# Shaping a minibinder against a protein-disulfide reductase

The target is a protein-disulfide reductase, or possibly one domain of it: MASNSALVELFGPEILTKDGVVATDEALGGKTNIMIYFSAHWCPPCRGYTPQLSDAYSASGKKEETVVVFVSSDQDENGFNSYYDSMSFYALPYSDRARKEALSQKYGVRGIPTLVLLDGSGNLVQANIRGQHANYL

The starting binder is a helical protein of 94 residues: NELEEELKEMLEQAEEFLEEIEKAREKYKGYTEEEKEKSPEYRKAKERVEAIGLMINYLEELLEEEDLSEEDRELVEEYKEKIEEILAEAKRLL

Computed backbone of the complex, before any changes:
């Protein structure tokens, strides 16, 4: 409720998972680390990094405390869906383009791939931990 | 060299975006600013310009990292310059 309302303001009411859409509080509540992965399939270094991040998340024993949320810069929903099929973690629903822009601006995201690290309340811990995900997974 | 291959692919993607912007422009050139804001073709062209910008910003971040060899740094700078030329052209067409 009050402890999770900041996450709903940041991410909206629902998060996409590999098993379908769930409430944001269910997906992100109780986590110590929330990572936001800004990426797009058209981006060659993103395609190089995504398998590393996805494999690490899939194999991680720390999912009770750490979560990854993909935020897409893909050009349309078909591109988003195709790219998300290769990922093991969560995503911001593609239709919420305004929130994608708001998150980018809030955390100063200028290039992709970018992996933003937040604490469990949504406060910025580090603006880009690309390549350092093993420290948390 | 995996970095060089990635840079070549980034350049090719930027060139493809420029071509798409050139084609989209045929639909909205001559439009007023109000007409452009309602044009799906113009909005997509703007998104492609922004995408090229994201590529350049990533390359700038890479150059700030200290683990690049001198050879790799020169390569990143070369491709960044080429993509910057594409962005300048894309902006002129927009």
């Amino acid at each position: 409720m009050a402890s999770n309302s900041a996450l709903v303001e940041l991410f909206g009411p629902e998060i996409l998972t590999k098993d379908g859409v769930v409430a944001t509080d269910e997906a992100l509540g109780g986590k110590t680390n929330i990572m936001i992965y800004f990426s797009a399939h058209w981006c060659p270094p993103c395609r190089g990094y995504t398998p590393q991040l996805s494999d690490a998340y899939s194999a991680s024993g720390k999912k009770e405390e750490t979560v990854v949320v993909f935020v897409s810069s893909d050009q349309d929903e078909n591109g988003f869906n195709s790219y998300y099929d290769s990922m093991s973690f969560y995503a911001l629903p593609y239709s919420d383009r305004a929130r994608k822009e708001a998150l980018s601006q809030k955390y100063g995201v200028r290039g992709i791939p970018t992996l933003v690290l937040l604490d469990g309340s949504g406060n910025l811990v580090q603006a880009n931990i690309r390549g350092q995900h093993a420290n948390y997974l | 060299n995996e970095l060089e291959e990635e840079l070549k692919e980034m350049l090719e993607q930027a060139e493809e975006f420029l071509e798409e912007i050139e084609k989209a422009r045929e639909k909205y050139k001559g439009y007023t600013e109000e007409e452009k804001e309602k044009s799906p073709e113009y909005r997509k062209a703007k998104e492609r310009v922004e995408a090229i910008g994201l590529m350049i910003n990533y390359l700038e971040e890479l150059l700030e990292e200290e683990d690049l060899s001198e050879e790799d740094r020169e390569l990143v700078e070369e491709y960044k310059e080429k993509i910057e030329e594409i962005l300048a052209e894309a902006k002129r067409l927009l």

The site is built largely from loops. Target W42, P44 and P45 form a nonpolar patch, with R47 alongside and Q75 near the tryptophan. A second stretch runs from R110 through G111 and I112 to P113, with R130 close by.

The binder meets this surface with helices 1 and 3. Its Q13, F17, A51, L54 and M55 surround target W42, while its E6, E9 and M10 lie against the P44 and P45 pair. Binder Y58 reaches target P45, I112, P113 and R130, and several glutamates pair with the target's arginines.

All structures and binding effects here are computed from a model of the interface, and none is measured. Each round modifies the baseline, the best design so far, which is at first the starting sequence.

## Round 1: E to D at position 6

With E to D at position 6, the design behaves in the model as a severely compromised binder. The glutamate in helix 1 rests on target P45, whereas the aspartate, one methylene shorter, rests on P44. Binder M10 also loses target P45, E9 loses P44, and Y58 loses I112. New salt bridges to target R97 and K100 do not compensate. Drawing the charge closer to the backbone probably leaves too little hydrocarbon to cover the prolines. The baseline stays.

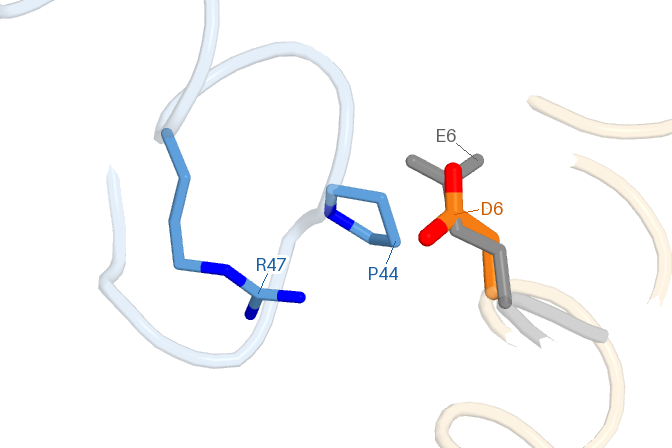
E to D at position 6 beside target P44 and R47, with the old binder laid onto the new pose, the old side chain gray, the new one orange and target residues blue. Here and below, any dashes link polar atoms that lie close in one sampled model; a bond that most other predictions lack is treated as absent in the text.

## Round 2: A to V at position 51, N to Y at 57, E to M at 61

The variant with A to V at position 51, N to Y at 57 and E to M at 61 is predicted to bind far less tightly than the baseline. In the baseline, A51 touches target W42, N57 hydrogen-bonds to the backbone of target R110, and E61 pairs with target R130. The model cannot place the variant reliably, so there are no new contacts to read and no way to apportion blame. All three replacements are dropped.

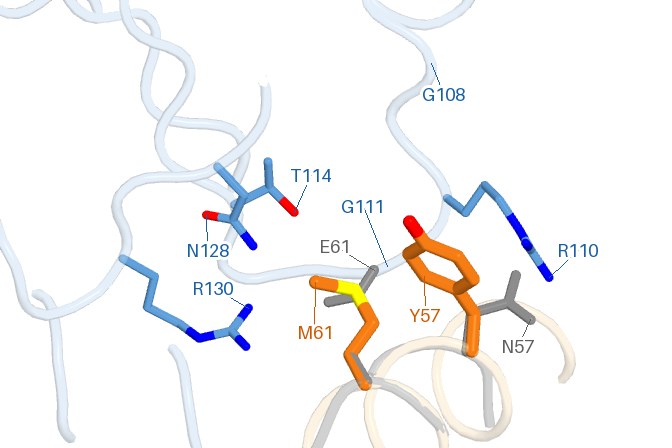
E to M at position 61 and N to Y at 57, laid onto the earlier pose near target R110, G111 and R130.

## Round 3: M to F at position 10, F to M at 17, E to H at 47

Combining M to F at position 10, F to M at 17 and E to H at 47 gives a seemingly weaker binder in the model. Binder F10 still covers target P44 and P45, M17 touches target W42 and Q75, and H47 gains a hydrogen bond to the Q75 backbone. However, binder L54 and Y58 both lose target I112, and Y58 loses R130. That loosening of helix 3 may outweigh the local gains, and the set is discarded.

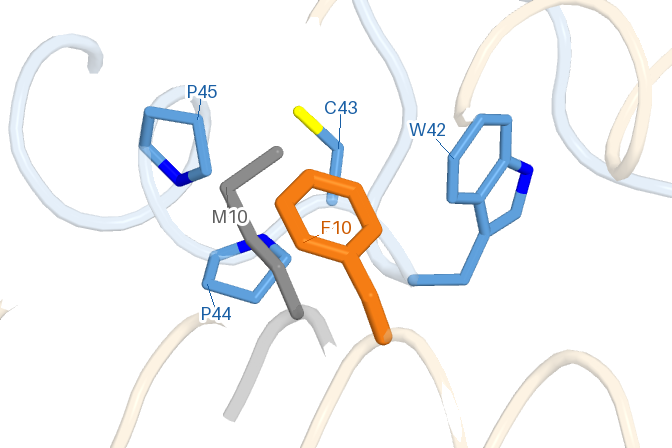
M to F at position 10, with target W42, P44 and P45.

## Round 4: E to R at position 65

When E to R at position 65 is introduced, predicted binding declines sharply. The glutamate forms a salt bridge with target R130, while the arginine finds no lasting partner. Binder Y58 also comes away from target I112, P113 and R130. The acid may therefore help seat this end of helix 3, which a positive charge facing R130 would do poorly. E65 stays.

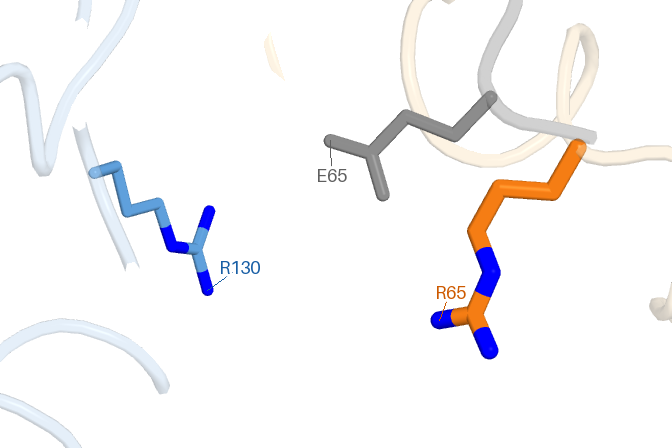
E to R at position 65, with target R130.

## Round 5: E to W at position 9, A to Q at 51, E to I at 65

With E to W at position 9, A to Q at 51 and E to I at 65, predicted affinity falls far below the baseline. The replacements remove the acids that pair with target R47 and R130 and put a longer polar side chain beside W42. No trustworthy pose emerges, so any of these could be responsible, and none is kept.

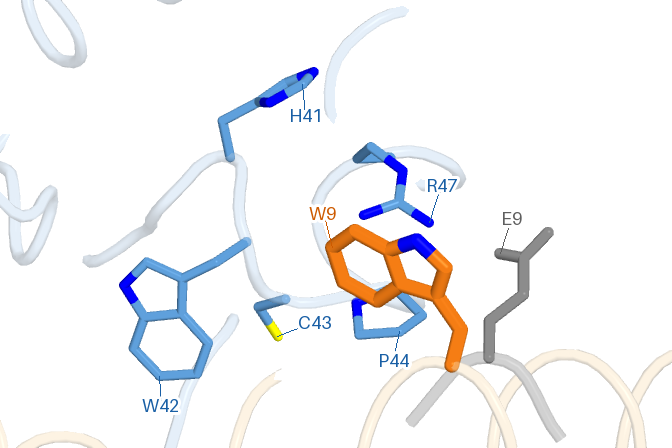
E to W at position 9, with target W42, P44 and R47.

## Round 6: E to F at position 61

The variant with E to F at position 61 behaves as a much poorer binder in the prediction. The salt bridge to target R130 disappears, and binder Y58 loses target I112. An aromatic ring can stack against an arginine, but this one makes no persistent contact, suggesting that the charge is what counts here. The baseline is unchanged.

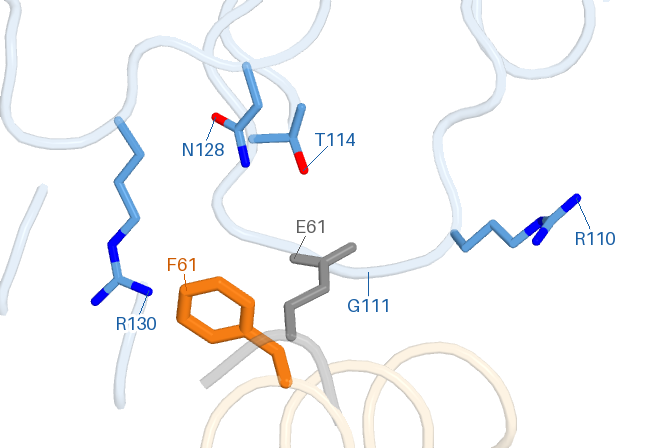
E to F at position 61, with target R110, N128 and R130.

## Round 7: E to L at position 6

The variant with E to L at position 6 is predicted to bind more tightly than the baseline. Where the glutamate touches only target P45, the leucine covers both P44 and P45. Proline rings offer a hydrocarbon surface and no hydrogen-bond donor for a carboxylate, so a branched nonpolar side chain is a natural match. Together with the aspartate result, this suggests that the position rewards nonpolar coverage. The L6 design becomes the baseline.

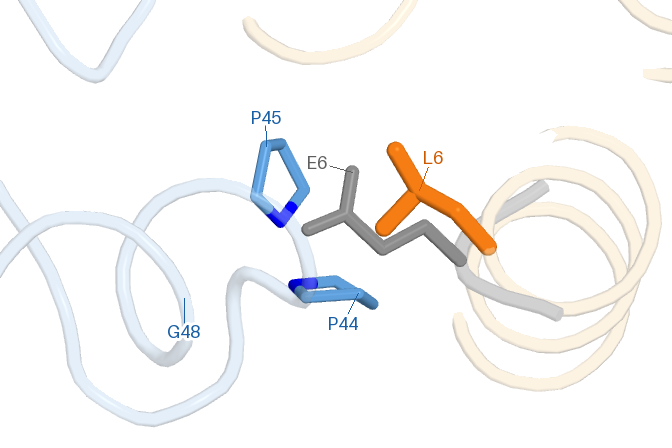
E to L at position 6, with target P44 and P45.

## Round 8: M to Y at position 55

Modelled with M to Y at position 55, the design appears to be a far weaker binder. The methionine lies against target W42. The tyrosine keeps that contact, reaches P44 and hydrogen-bonds to the W42 backbone, so the contacts do not explain the loss. A rigid ring may fit less comfortably than a flexible thioether, but that is conjecture. M55 is retained.

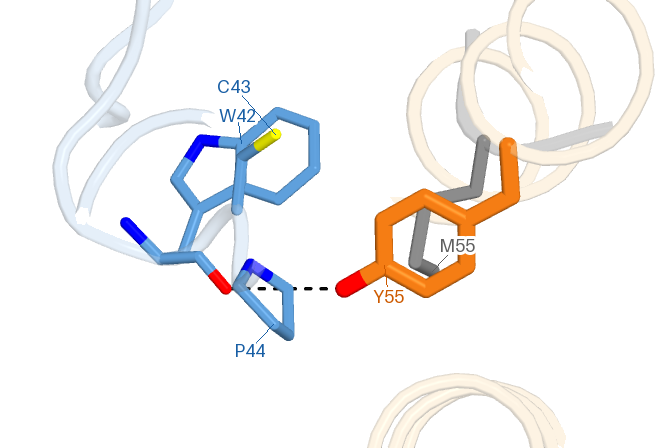
M to Y at position 55, with target W42, C43 and P44.

## Round 9: E to L at position 61

On introducing E to L at position 61, computed binding drops steeply. The leucine makes no stable contact in place of the salt bridge to target R130. Binder Y58 loses R130 too, although L54 picks up target R110. With both an aromatic and an aliphatic replacement faring badly on their own, the likely requirement is the carboxylate. E61 stays.

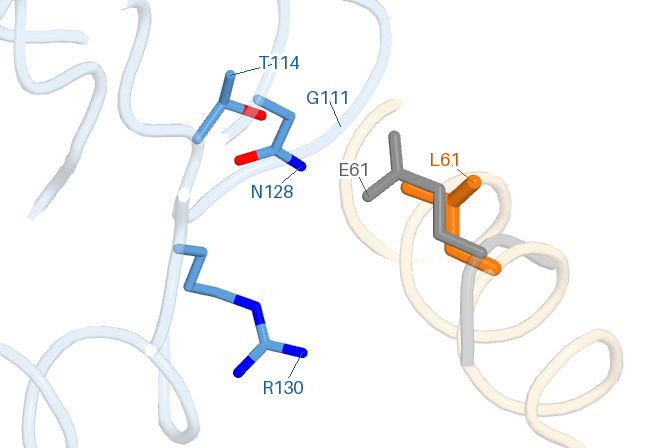
E to L at position 61, with target T114, N128 and R130.

## Round 10: E to M at position 9, Y to S at 58, E to D at 65

For E to M at position 9, Y to S at 58 and E to D at 65, predicted affinity is greatly decreased. Binder M9 gives up the salt bridge to target R47 and only grazes the surface. S58 exchanges the tyrosine's broad packing for a hydrogen bond to the backbone of target I112, and D65 fails to hold target R130. The whole binder shifts, taking L6 and M10 off target P45 and F17 off W42. Several anchors go at once, so their costs cannot be separated. The baseline stands.

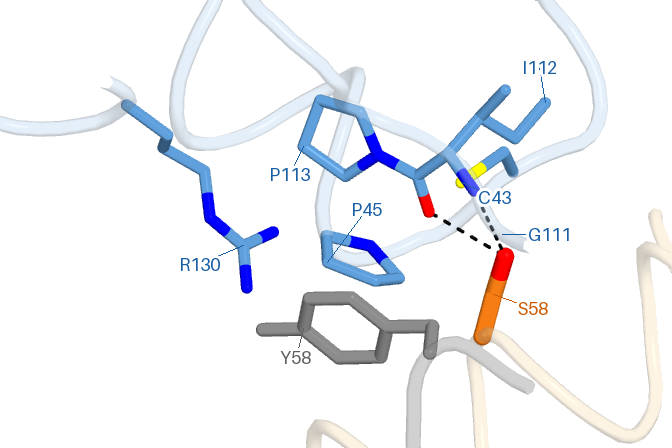
Y to S at position 58, with target P45, I112, P113 and R130.

## Round 11: I to V at position 56

With I to V at position 56, the design behaves in the model as a binder equivalent to the baseline. Neither side chain maintains contact with the target, so removing one methyl group probably goes unnoticed at the interface. I56 is kept.

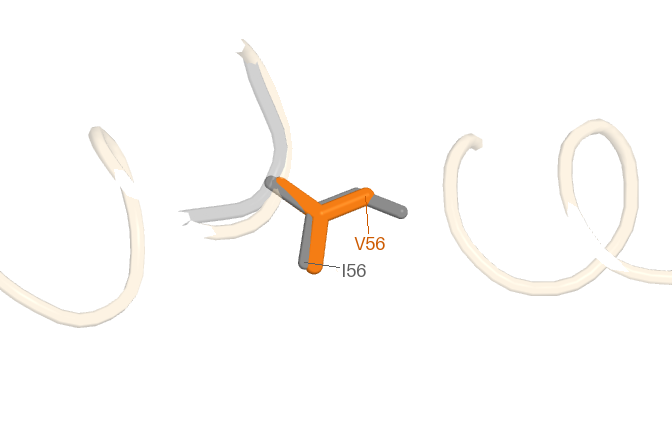
I to V at position 56, with no target residue close enough to draw.

## Round 12: F to M at position 17

The variant with F to M at position 17 is predicted to bind much less tightly. Both residues touch target W42, but a flexible methionine probably supports the indole less well than a flat aromatic ring. Binder Y58 also loses target R130. New peripheral contacts with target Q75, R97 and K100 do not make up the difference, and F17 remains.

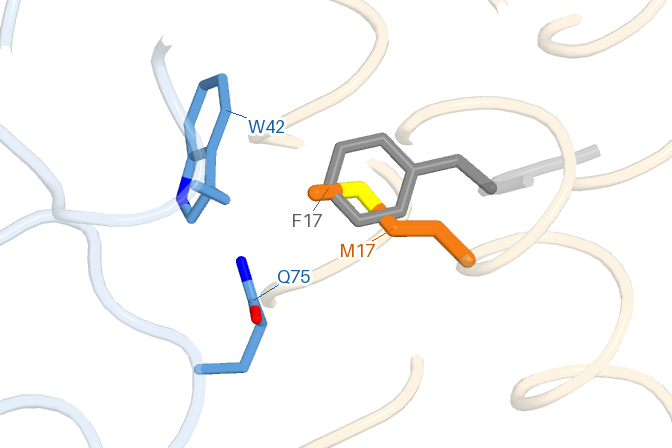
F to M at position 17, with target W42 and Q75.

## Round 13: R to N at position 48, G to Q at 53, Y to W at 58

The design carrying R to N at position 48, G to Q at 53 and Y to W at 58 looks weaker in the modelled complex. Binder positions 48 and 53 have at most glancing contacts before and after. The tryptophan keeps target P45, I112 and P113 but misses R130, and binder L54 loses target G111, while new hydrogen bonds form to the target backbone at Q75 and G111. The larger ring is a plausible cause, though it is not tested alone. The set is dropped.

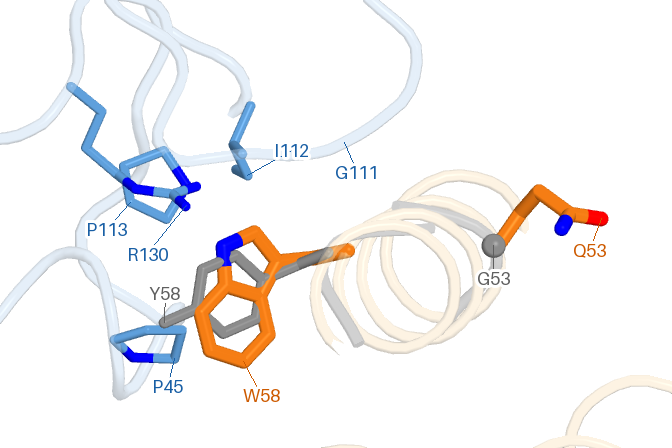
Y to W at position 58 and G to Q at 53, with target P45, I112, P113 and R130.

## Round 14: E to K at position 16, N to G at 57, E to I at 60

When E to K at position 16, N to G at 57 and E to I at 60 are introduced, predicted binding improves. Binder position 16 stays clear of the target, and position 60 only brushes target R110 before and after. G57 gives up the asparagine's hydrogen bonds to R110, which now forms salt bridges with binder E61 and E64. Removing a side chain may let the arginine swing toward those acids, but no single replacement can be credited. All three enter the baseline.

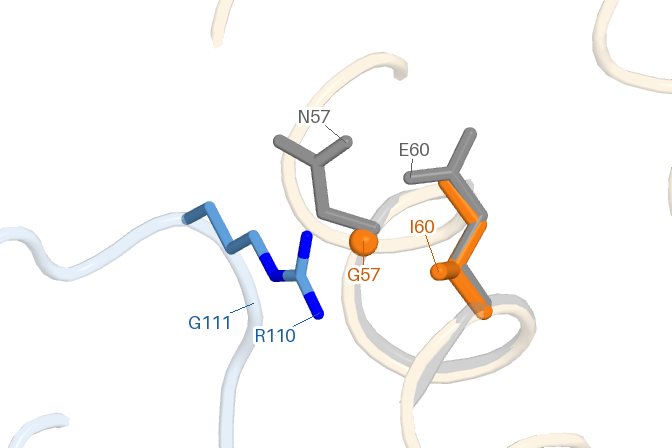
N to G at position 57 and E to I at 60, with target R110 and G111.

## Round 15: K to E at position 44

With K to E at position 44, computed affinity roughly matches the baseline. The lysine's hydrogen bond to the backbone of target Q75 is lost, and the glutamate makes no regular contact. Binder R48 now hydrogen-bonds to Q75 and lies against it, which may compensate. K44 stays.

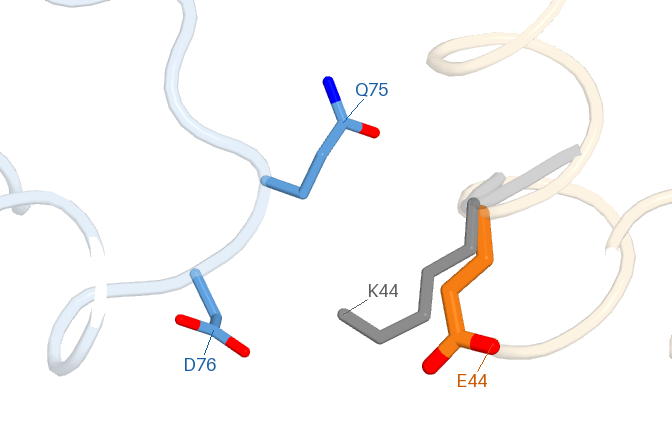
K to E at position 44, with target Q75 and D76.

## Round 16: E to D at position 64

The variant with E to D at position 64 behaves much like the baseline in the prediction. The shorter acid no longer pairs with target R110, and binder E61 loses its bridge to that arginine too. These bridges thus seem dispensable, which cautions against using them to explain the gain in round 14. E64 is retained.

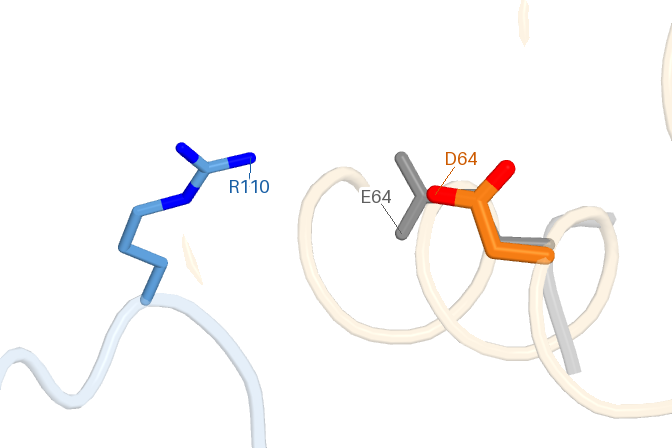
E to D at position 64, with target R110.

## Round 17: R to H at position 25, K to A at 38, K to E at 44

The variant with R to H at position 25, K to A at 38 and K to E at 44 is expected to bind about as tightly as the baseline. Binder positions 25 and 38 do not engage the target in either form. Position 44 again loses its hydrogen bond to target Q75, and binder R48 again supplies one. Nothing is carried forward.

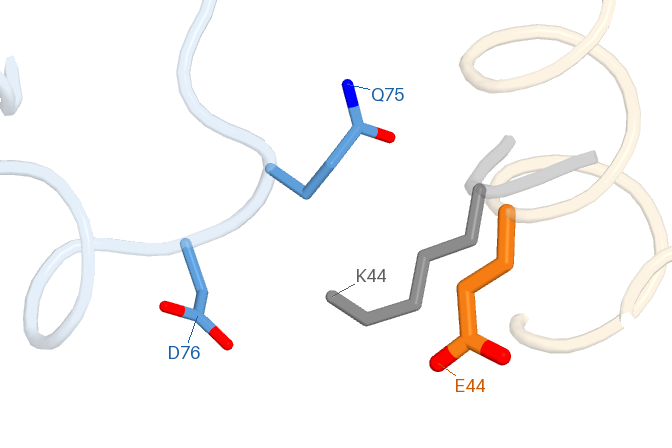
K to E at position 44, shown with target Q75 and D76.

## Round 18: Q to R at position 13, F to M at 17, E to Y at 65

With Q to R at position 13, F to M at 17 and E to Y at 65, the modelled binder is seemingly weaker. Binder R13 stays against target W42 and hydrogen-bonds to its backbone, but brings a positive charge near target R47. M17 keeps W42 while losing target Q75, and Y65 forfeits the salt bridge to target R130. Earlier single replacements make positions 17 and 65 suspects, leaving the arginine's own effect unresolved. The baseline holds.

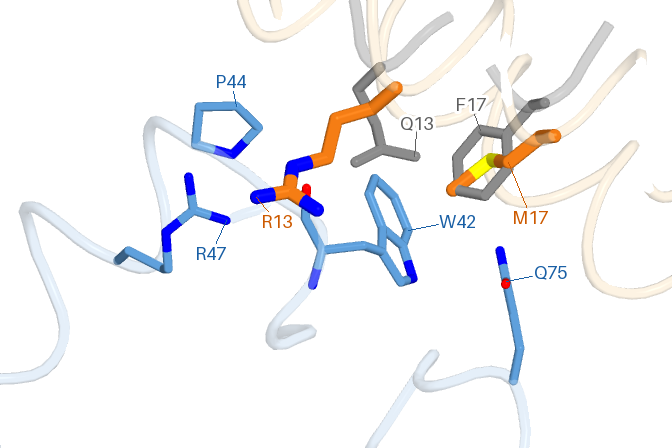
Q to R at position 13 and F to M at 17, with target W42, R47 and Q75.

## Round 19: A to G at position 51

When A to G at position 51 is introduced, predicted binding holds steady. The glycine scarcely reaches target W42, and binder L54 also loses that contact. Meanwhile binder R48 engages target Q75 and binder E50 pairs with target K100. Either these gains offset the loss or the alanine's methyl contributes little. A51 stays.

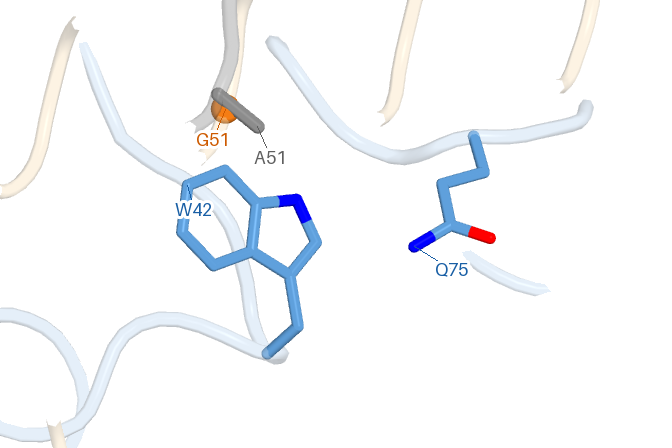
A to G at position 51, with target W42 and Q75.

## The resulting design and what the target favors

The best design comes from round 14 and carries E to L at position 6, E to K at 16, N to G at 57 and E to I at 60. It is predicted to bind far better than the start, with a confidently modelled interface.

Its sequence is: NELEELLKEMLEQAEKFLEEIEKAREKYKGYTEEEKEKSPEYRKAKERVEAIGLMIGYLIELLEEEDLSEEDRELVEEYKEKIEEILAEAKRLL

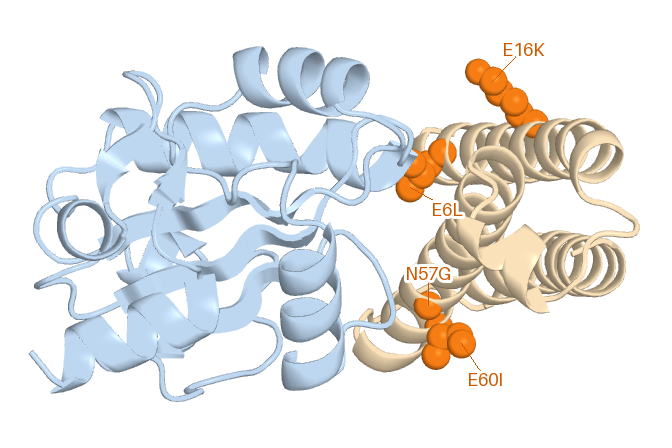
The whole final complex, with the target pale blue, the binder pale orange and side chains that differ from the start as orange spheres.

The predictions favor nonpolar coverage of target P44 and P45, supplied by binder L6 and M10, with E9 reaching to target R47. Around target W42 they favor keeping the aromatic F17 and flexible M55, alongside Q13, L54 and a small residue at 51. Larger residues at 51 fare badly, though only in combinations.

On the other side, they favor Y58 spanning target P45, I112, P113 and R130, with glutamates at binder positions 61 and 65 holding R130. Many weaker variants lose some of that tyrosine's contacts. Near target R110, G57 and I60 are favored as part of a set with K16, while binder positions 44, 56 and 64 tolerate the replacements tried.

The changes to avoid, by these predictions, are a short acid at binder position 6, methionine at 17, tyrosine at 55, and loss or reversal of the charges facing target R130. Extra hydrogen bonds and peripheral salt bridges repeatedly appear in weaker designs, so they look like poor substitutes for this central packing and the pairing with R130.